The target is the archaeal small ribosomal subunit protein uS17: MTRDIGIDVPEPSKECNDVHCPFHGKLSVRGQILVGTVISAKMDKSVVIERRYEKMVSKYQRYEKRRSIMHVHNPPCINAKVGDVVTVAECRPLSKTKSFVVIQSEGVQK

The starting binder is a nanobody (VHH): QWQLVESGGGLVQAGGSLRLSCTASGFDLRLFANGWYRQTAGNEREWVAAILSVRIKRYADSVKGRFTISRDNAKNTVYLQMNSLKPEDTAVYYCAAAQGFRGNRLTNIPYWGQGTPVTVSS

Here is the predicted structure of the unmutated complex.
Amino acid sequence: MTRDIGIDVPEPSKECNDVHCPFHGKLSVRGQILVGTVISAKMDKSVVIERRYEKMVSKYQRYEKRRSIMHVHNPPCINAKVGDVVTVAECRPLSKTKSFVVIQSEGVQK
Amino acid sequence: QWQLVESGGGLVQAGGSLRLSCTASGFDLRLFANGWYRQTAGNEREWVAAILSVRIKRYADSVKGRFTISRDNAKNTVYLQMNSLKPEDTAVYYCAAAQGFRGNRLTNIPYWGQGTPVTVSS
Repeated sequence: MTRDIGIDVPEPSKECNDVHCPFHGKLSVRGQILVGTVISAKMDKSVVIERRYEKMVSKYQRYEKRRSIMHVHNPPCINAKVGDVVTVAECRPLSKTKSFVVIQSEGVQK
Repeated sequence: QWQLVESGGGLVQAGGSLRLSCTASGFDLRLFANGWYRQTAGNEREWVAAILSVRIKRYADSVKGRFTISRDNAKNTVYLQMNSLKPEDTAVYYCAAAQGFRGNRLTNIPYWGQGTPVTVSS
């Protein structure tokens, strides 16, 4: 049974048994919603995402390049892959480094 | 280096419509949350609308039902369709790109456009 997670995203086409899945398990999501690109999917039910941006440093009147990475839970029903653009939502800490979960995965291009 | 450039502002009578555009160069808007803010003289910028994806959109209560935010990824452009305009919508409108949303607001906004003025006459 697919839960309403309170965010208007497509339901996953597959079902899963992951207790940490916001759609098929018991995990609630709230708070921040972010976008990133998957750069690693080597660990079970986890991905590493990357976000790049530039920030104006007013003292120097120029932009500095910034890069953030984060570890995110990857439910099997979504199973995001390296290169995918993903939407992730904040949840309770699932581990010391994971407090976000993938709620939607879109490919970069076809 | 990246830039955000707004266009489409102008003078319009109350009840009319305008479509604002904001085009990014140097980066891909799809990888960010995007939004619109507006500012009147002597006040802080007021959040208007935000978009993360085609389905994840947020609006301020004062514009809900009248304004629609959208994004064309092929043109790297975010739009604000403003309908049923009121004199209180008069402001300079700013485009923003950010890491994401919290609640109904953009978070960690790294850059703003320069703004496009909108005047709604009664």

The site lies mostly on the target's strands, where Ile33, Leu34, Val35, Val85 and Tyr53 offer nonpolar surface alongside the charged Arg51, Glu54 and Glu90. Target loops add Gly31, Gln32 and the stretch from Ile7 to Pro10. Residues are numbered sequentially along each chain, without an antibody numbering scheme. All structures and outcomes here are computed by a model, so they are plausible predictions that no measurement has confirmed.

## Step 1: R30D

Arg30, in the binder's CDR1, hydrogen bonds to the backbone of target Gly107. Swapping it for aspartate is predicted to impair binding, and the starting design remains the running best. Asp30 only grazes target Val35 and Val85, probably because a short, acidic side chain can neither reach that backbone nor donate a hydrogen bond to it.

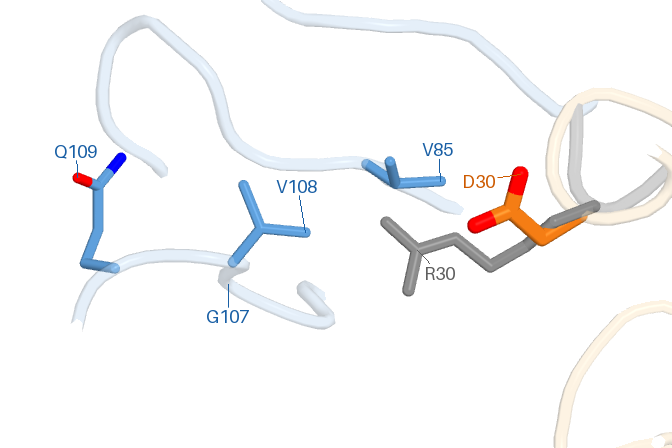
R30D, with the old side chain in gray, the new one in orange, and target Val85, Gly107, Val108 and Gln109 in blue. Only one of the repeated predictions is pictured each time, with dashes for its possible hydrogen bonds; the description keeps to bonds found in a majority of the models.

## Step 2: P110E

Pro110 in CDR3 rests against target Tyr53. With glutamate in its place, the model finds binding about as likely as before, and proline stays. Glu110 leans on the same ring, which suggests that its methylene groups stand in for proline while its charge adds little.

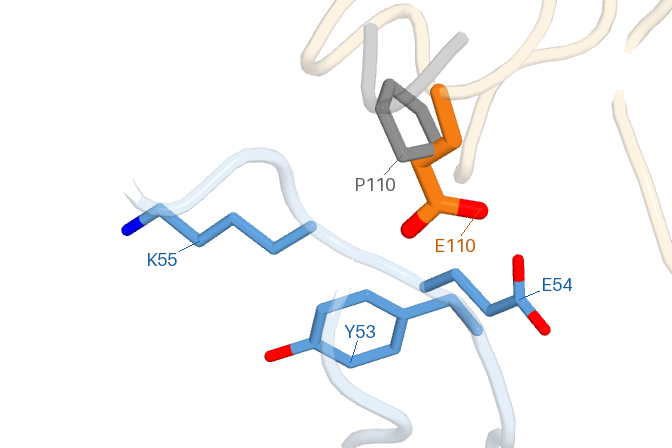
P110E beside target Tyr53, Glu54 and Lys55.

## Step 3: S53N

The binder's Ser53, in CDR2, makes only glancing contact with target Gln104. Asparagine leaves predicted binding essentially unchanged and is not kept. Asn53 hydrogen bonds to target Gln104 and Glu106, and binder Arg55 gains a hydrogen bond to the backbone of target Val9. These bonds may do little more than replace those the same groups make with water.

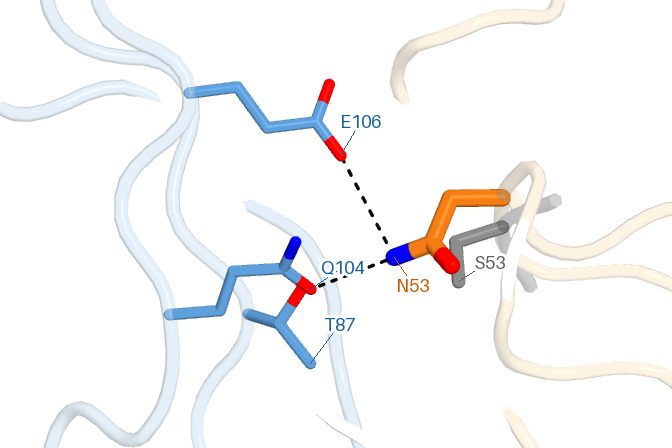
S53N with target Thr87, Gln104 and Glu106.

## Step 4: F101T

Phe101 in CDR3 pairs with target Ile33 through a hydrogen bond between their backbones. The swap to threonine has no clear effect on predicted binding, so the running best stands. Thr101 keeps the bond, and binder Ile56 picks up contact with target Gln104. A main-chain interaction needs no aromatic ring, which likely explains the tolerance.

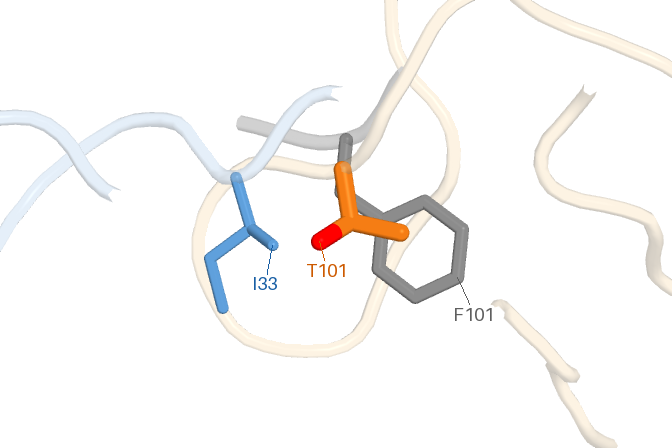
F101T next to target Ile33.

## Step 5: N34T

The binder's Asn34, in CDR1, has no lasting contact with the target. By the model, threonine makes binding neither more nor less likely, and asparagine is retained. Thr34 also stays clear of the target, so the swap seems to have little at the interface to alter.

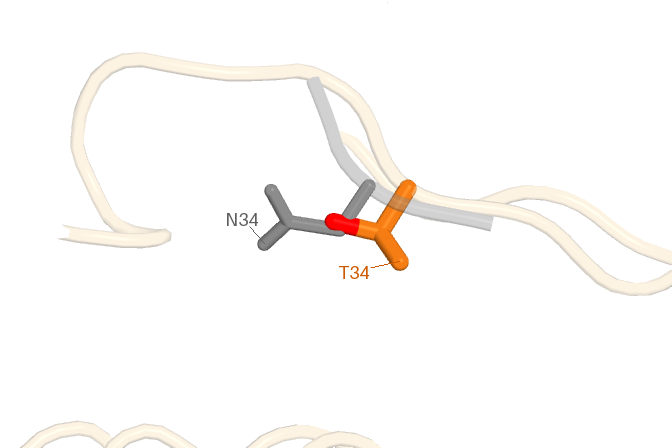
N34T, with no target residue near enough to draw.

## Step 6: P110I

Isoleucine, a branched hydrophobic residue, replaces binder Pro110 where it meets target Tyr53. Predicted binding holds level, and the swap is set aside. Ile110 still lies against the tyrosine, but extra aliphatic bulk apparently offers no advantage over proline.

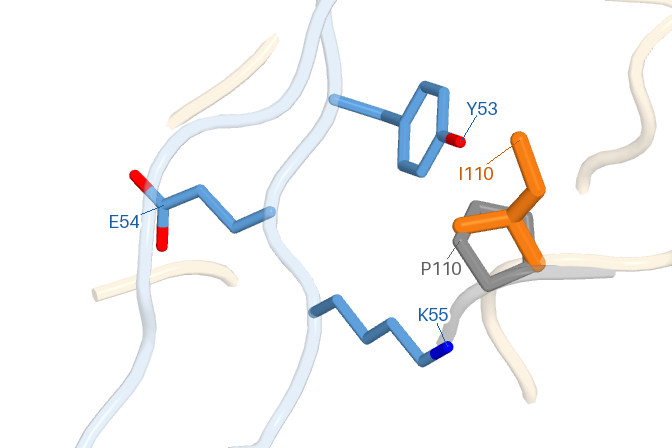
P110I beside target Tyr53, Glu54 and Lys55.

## Step 7: F32L

Phe32 in CDR1 also sits against target Tyr53. Leucine here makes the design less likely to bind, by the model, so phenylalanine stays. Leu32 has no consistent partner on the target, and binder Thr107 loses its hydrogen bond to target Gln32. The smaller side chain probably lacks the reach and flat face that let phenylalanine meet the tyrosine.

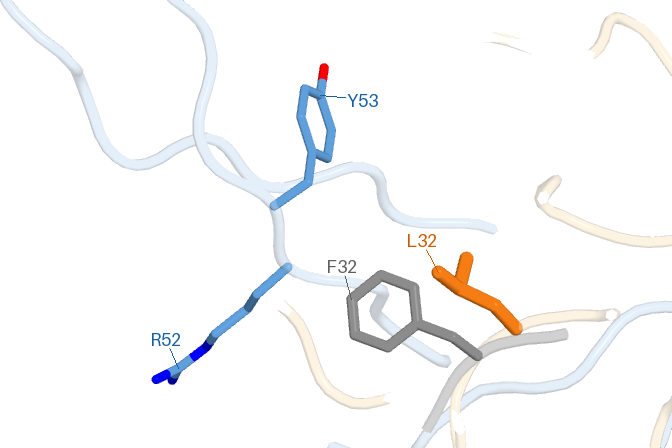
F32L with target Arg52 and Tyr53.

## Step 8: L31F

Leu31 in CDR1 makes a hydrophobic contact with target Val85. Enlarging it to phenylalanine is predicted to make little difference, and leucine remains. Phe31 covers the same valine, while binder Ile56 gains contact with target Gln104. Either nonpolar side chain appears adequate for this patch.

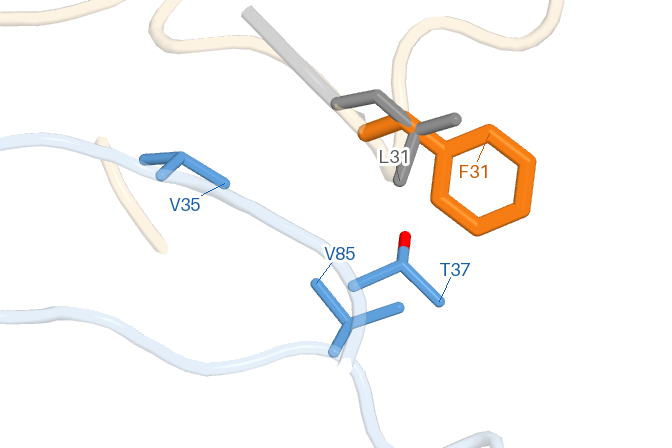
L31F with target Val35, Thr37 and Val85.

## Step 9: P110Y

This swap puts tyrosine in place of binder Pro110, which lies against target Tyr53. It is predicted to improve binding, and the design becomes the running best. Tyr110 keeps the same partner, while binder Gln99 gives up its hydrogen bond to target Arg51. The contacts alone do not explain the gain. Since glutamate and isoleucine make no difference here, a reasonable inference is that a broad aromatic ring fits the target's tyrosine better.

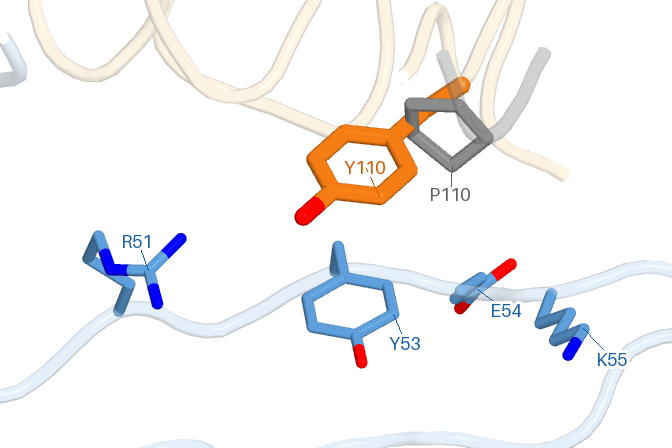
P110Y with target Arg51, Tyr53, Glu54 and Lys55.

## Step 10: I56N

Ile56 in CDR2 nestles against Ile7 and Val9 of the target. Asparagine, similar in size but polar, is predicted to impair binding relative to the P110Y design and is dropped. Asn56 holds on to Val9 alone, and binder Arg55 loses its close packing with target Asp8 and Val9. Binder Ser53 gains hydrogen bonds to target Gln104 and Glu106, but these seem not to repay the looser hydrophobic fit against the loop.

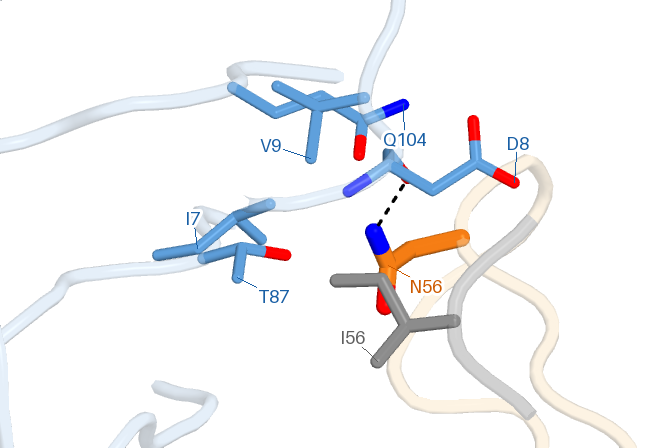
I56N with target Ile7, Asp8, Val9, Thr87 and Gln104.

## Step 11: G100S

Gly100 in CDR3 just brushes target Gln32, Ile33 and Leu34. The model sees no real change in binding with serine, so glycine stays. Ser100 contacts Leu34 and hydrogen bonds to Gln32, and binder Tyr111 comes against target Glu54. Binder Thr107, however, loses its own bond to Gln32, so the gains and the loss may cancel.

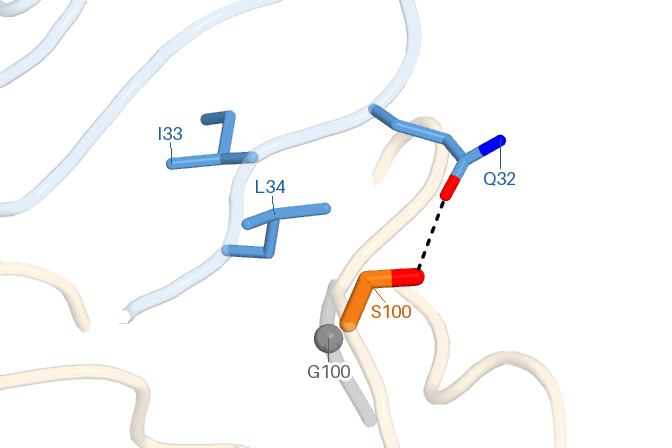
G100S alongside target Gln32, Ile33 and Leu34.

## Step 12: L52D

Leu52 in CDR2 lies across target Ile33 and Val35. With aspartate there, the design is far less likely to bind, by the model, and leucine is kept. Asp52 leaves both partners and merely skims target Thr87. Binder Gln99 gains a backbone hydrogen bond with target Val35, but binder Trp2, Leu31 and Arg55 lose their packing against target Tyr53, Val85 and Asp8, respectively. A charge on this hydrophobic patch is probably costly enough to unsettle the wider interface.

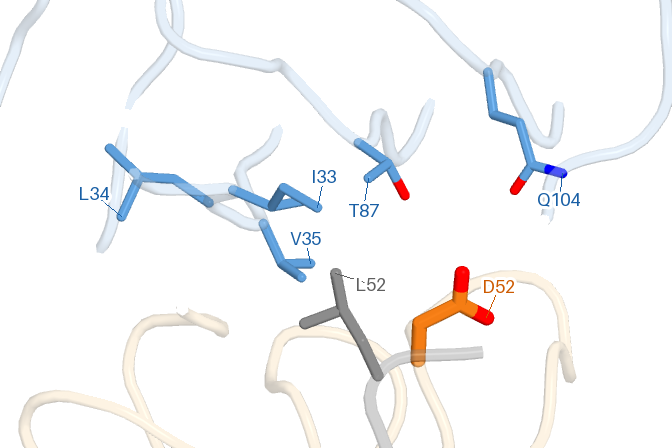
L52D with target Ile33, Leu34, Val35, Thr87 and Gln104.

## Step 13: T107V

Thr107 in CDR3 hydrogen bonds to target Gln32, and valine keeps its shape without the hydroxyl. The swap is predicted to be neutral for binding and is not carried forward. Val107 scarcely reaches Gln32, binder Leu52 gains contact with target Thr87, and binder Arg102 loses contact with target Gly31. The threonine's hydrogen bond appears dispensable.

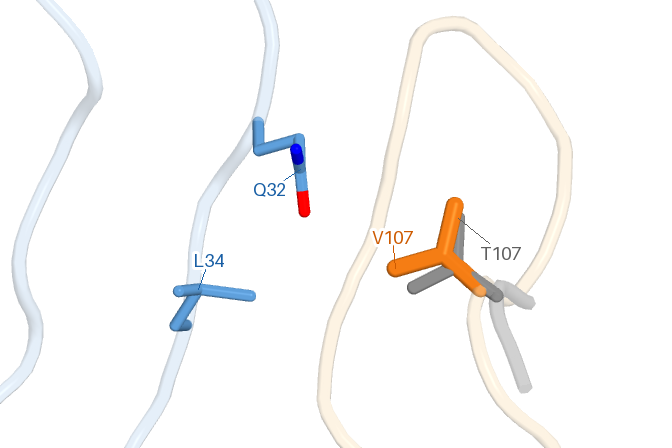
T107V near target Gln32 and Leu34.

## Step 14: Q99L

In the running best, Gln99 of CDR3 rests on target Arg51 without hydrogen bonding to it. Leucine is predicted to improve binding, making Q99L+P110Y the running best. Leu99 fits among target Gln32, Leu34 and Arg51. Elsewhere, binder Trp2 shifts from target Tyr53 to Tyr63, binder Tyr111 meets Tyr53, and binder Arg102 stops packing against Gln32. A compact nonpolar side chain likely suits the surface formed by Leu34 and the aliphatic parts of its polar neighbors.

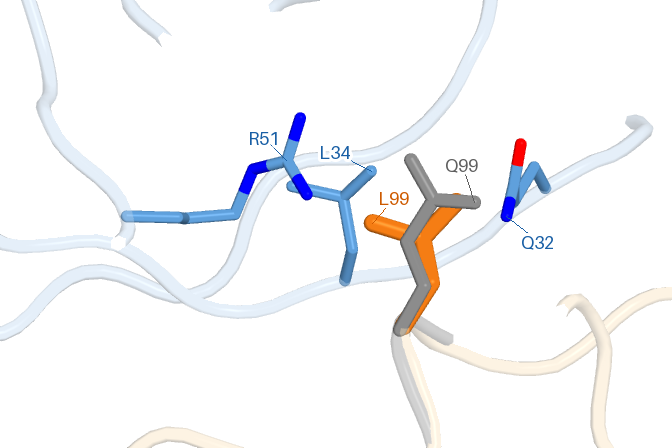
Q99L among target Gln32, Leu34 and Arg51.

## Step 15: L99W

The much larger tryptophan replaces binder Leu99, which touches target Gln32, Leu34 and Arg51. Binding becomes less likely, by the model, so leucine stays. Trp99 keeps Leu34 and Arg51 and trades Gln32 for target Met70. Binder Tyr111 loses target Tyr53, although binder Leu52, Arg102 and Tyr110 gain contact with target Thr87, Gln32 and Arg51, respectively. The indole may be too bulky to sit here without shifting CDR3 unfavorably.

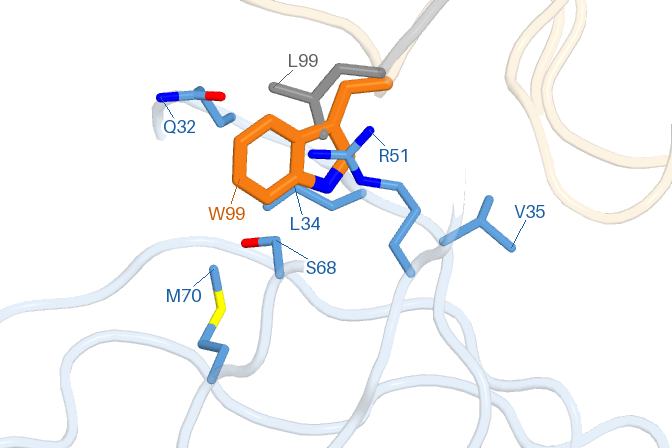
L99W with target Gln32, Leu34, Val35, Arg51, Ser68 and Met70.

## Step 16: R102T

Arg102 in CDR3 forms a salt bridge with target Glu90. The swap to threonine is predicted to impair binding severely and is discarded. Thr102 touches target Gly31 instead. Binder Phe101 settles against target Ile33, but binder Leu99 comes away from target Gln32 and Leu34. The salt bridge probably anchors this part of CDR3, a job that a short, neutral side chain cannot do.

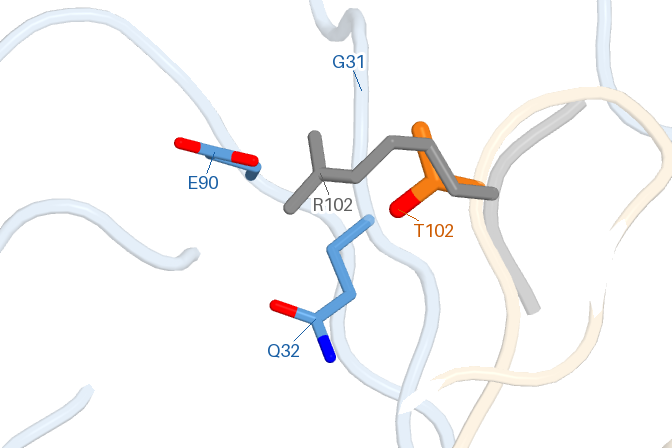
R102T with target Gly31, Gln32 and Glu90.

## Step 17: L52R

Arginine takes the place of binder Leu52 over target Ile33 and Val35. The model rates this design less likely to bind, and the running best is unchanged. Arg52 keeps Val35, contacts and hydrogen bonds to target Thr87, and forms a salt bridge with target Glu106. Binder Arg30 and Ser53 add polar bonds to target Glu106 and Gln104, respectively. Yet the Ile33 contact is gone, and binder Leu99 parts from target Gln32 and Leu34. Arginine's long stem may partly mimic leucine, which would explain a milder penalty than aspartate's.

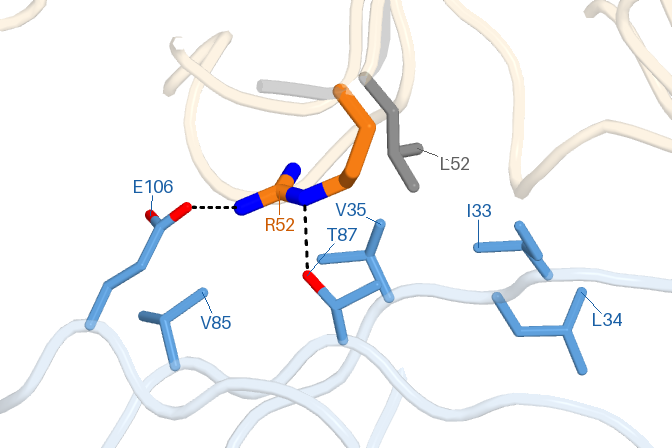
L52R with target Ile33, Leu34, Val35, Val85, Thr87 and Glu106.

## Step 18: R55W

Arg55 in CDR2 runs along target Asp8, Val9 and Pro10 and forms a salt bridge with Asp8. Tryptophan is predicted to impair binding, so arginine is retained. Trp55 touches only Pro10. Binder Leu99 and Tyr111 lose target Gln32 and Tyr53, respectively, while binder Arg102 regains Gln32. A rigid, neutral ring seemingly replaces neither arginine's charge nor its ability to follow the loop.

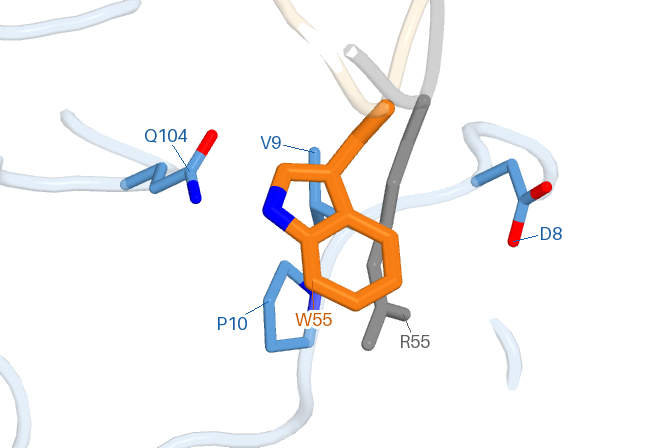
R55W with target Asp8, Val9, Pro10 and Gln104.

## The final design and what the target wants

The best design overall is Q99L+P110Y, which by the model is more likely to bind than the starting nanobody: QWQLVESGGGLVQAGGSLRLSCTASGFDLRLFANGWYRQTAGNEREWVAAILSVRIKRYADSVKGRFTISRDNAKNTVYLQMNSLKPEDTAVYYCAAALGFRGNRLTNIYYWGQGTPVTVSS

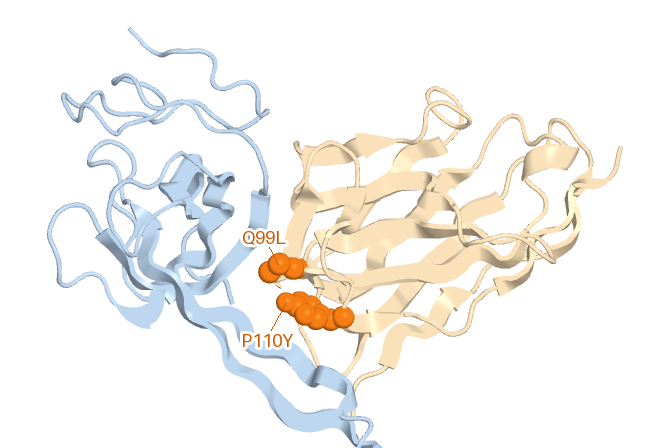
The whole final complex, with the target in pale blue, the binder in pale orange and the side chains of Q99L+P110Y as orange spheres.

The final interface is predicted with confidence. On the target's strands, the predictions favor well-sized nonpolar side chains: binder Leu52 over target Ile33 and Val35, and binder Leu99 among target Gln32, Leu34 and Arg51. Around target Tyr53 they favor aromatic rings, supplied by binder Phe32 and Tyr110, and against target Ile7 and Val9 they favor the hydrophobic binder Ile56. Arginine is preferred at binder position 102 for target Glu90, at 55 for target Asp8, and over aspartate at 30.

Binder positions 31, 34, 53, 100, 101 and 107 each tolerate the swap tried, and extra hydrogen bonds at 53 or 100 bring no predicted benefit. The predictions argue most strongly against aspartate at binder position 52 and against giving up Arg102. They also disfavor arginine at 52, tryptophan at 55 or 99, leucine at 32 and asparagine at 56. On this target, new polar contacts are not expected to make up for lost hydrophobic packing.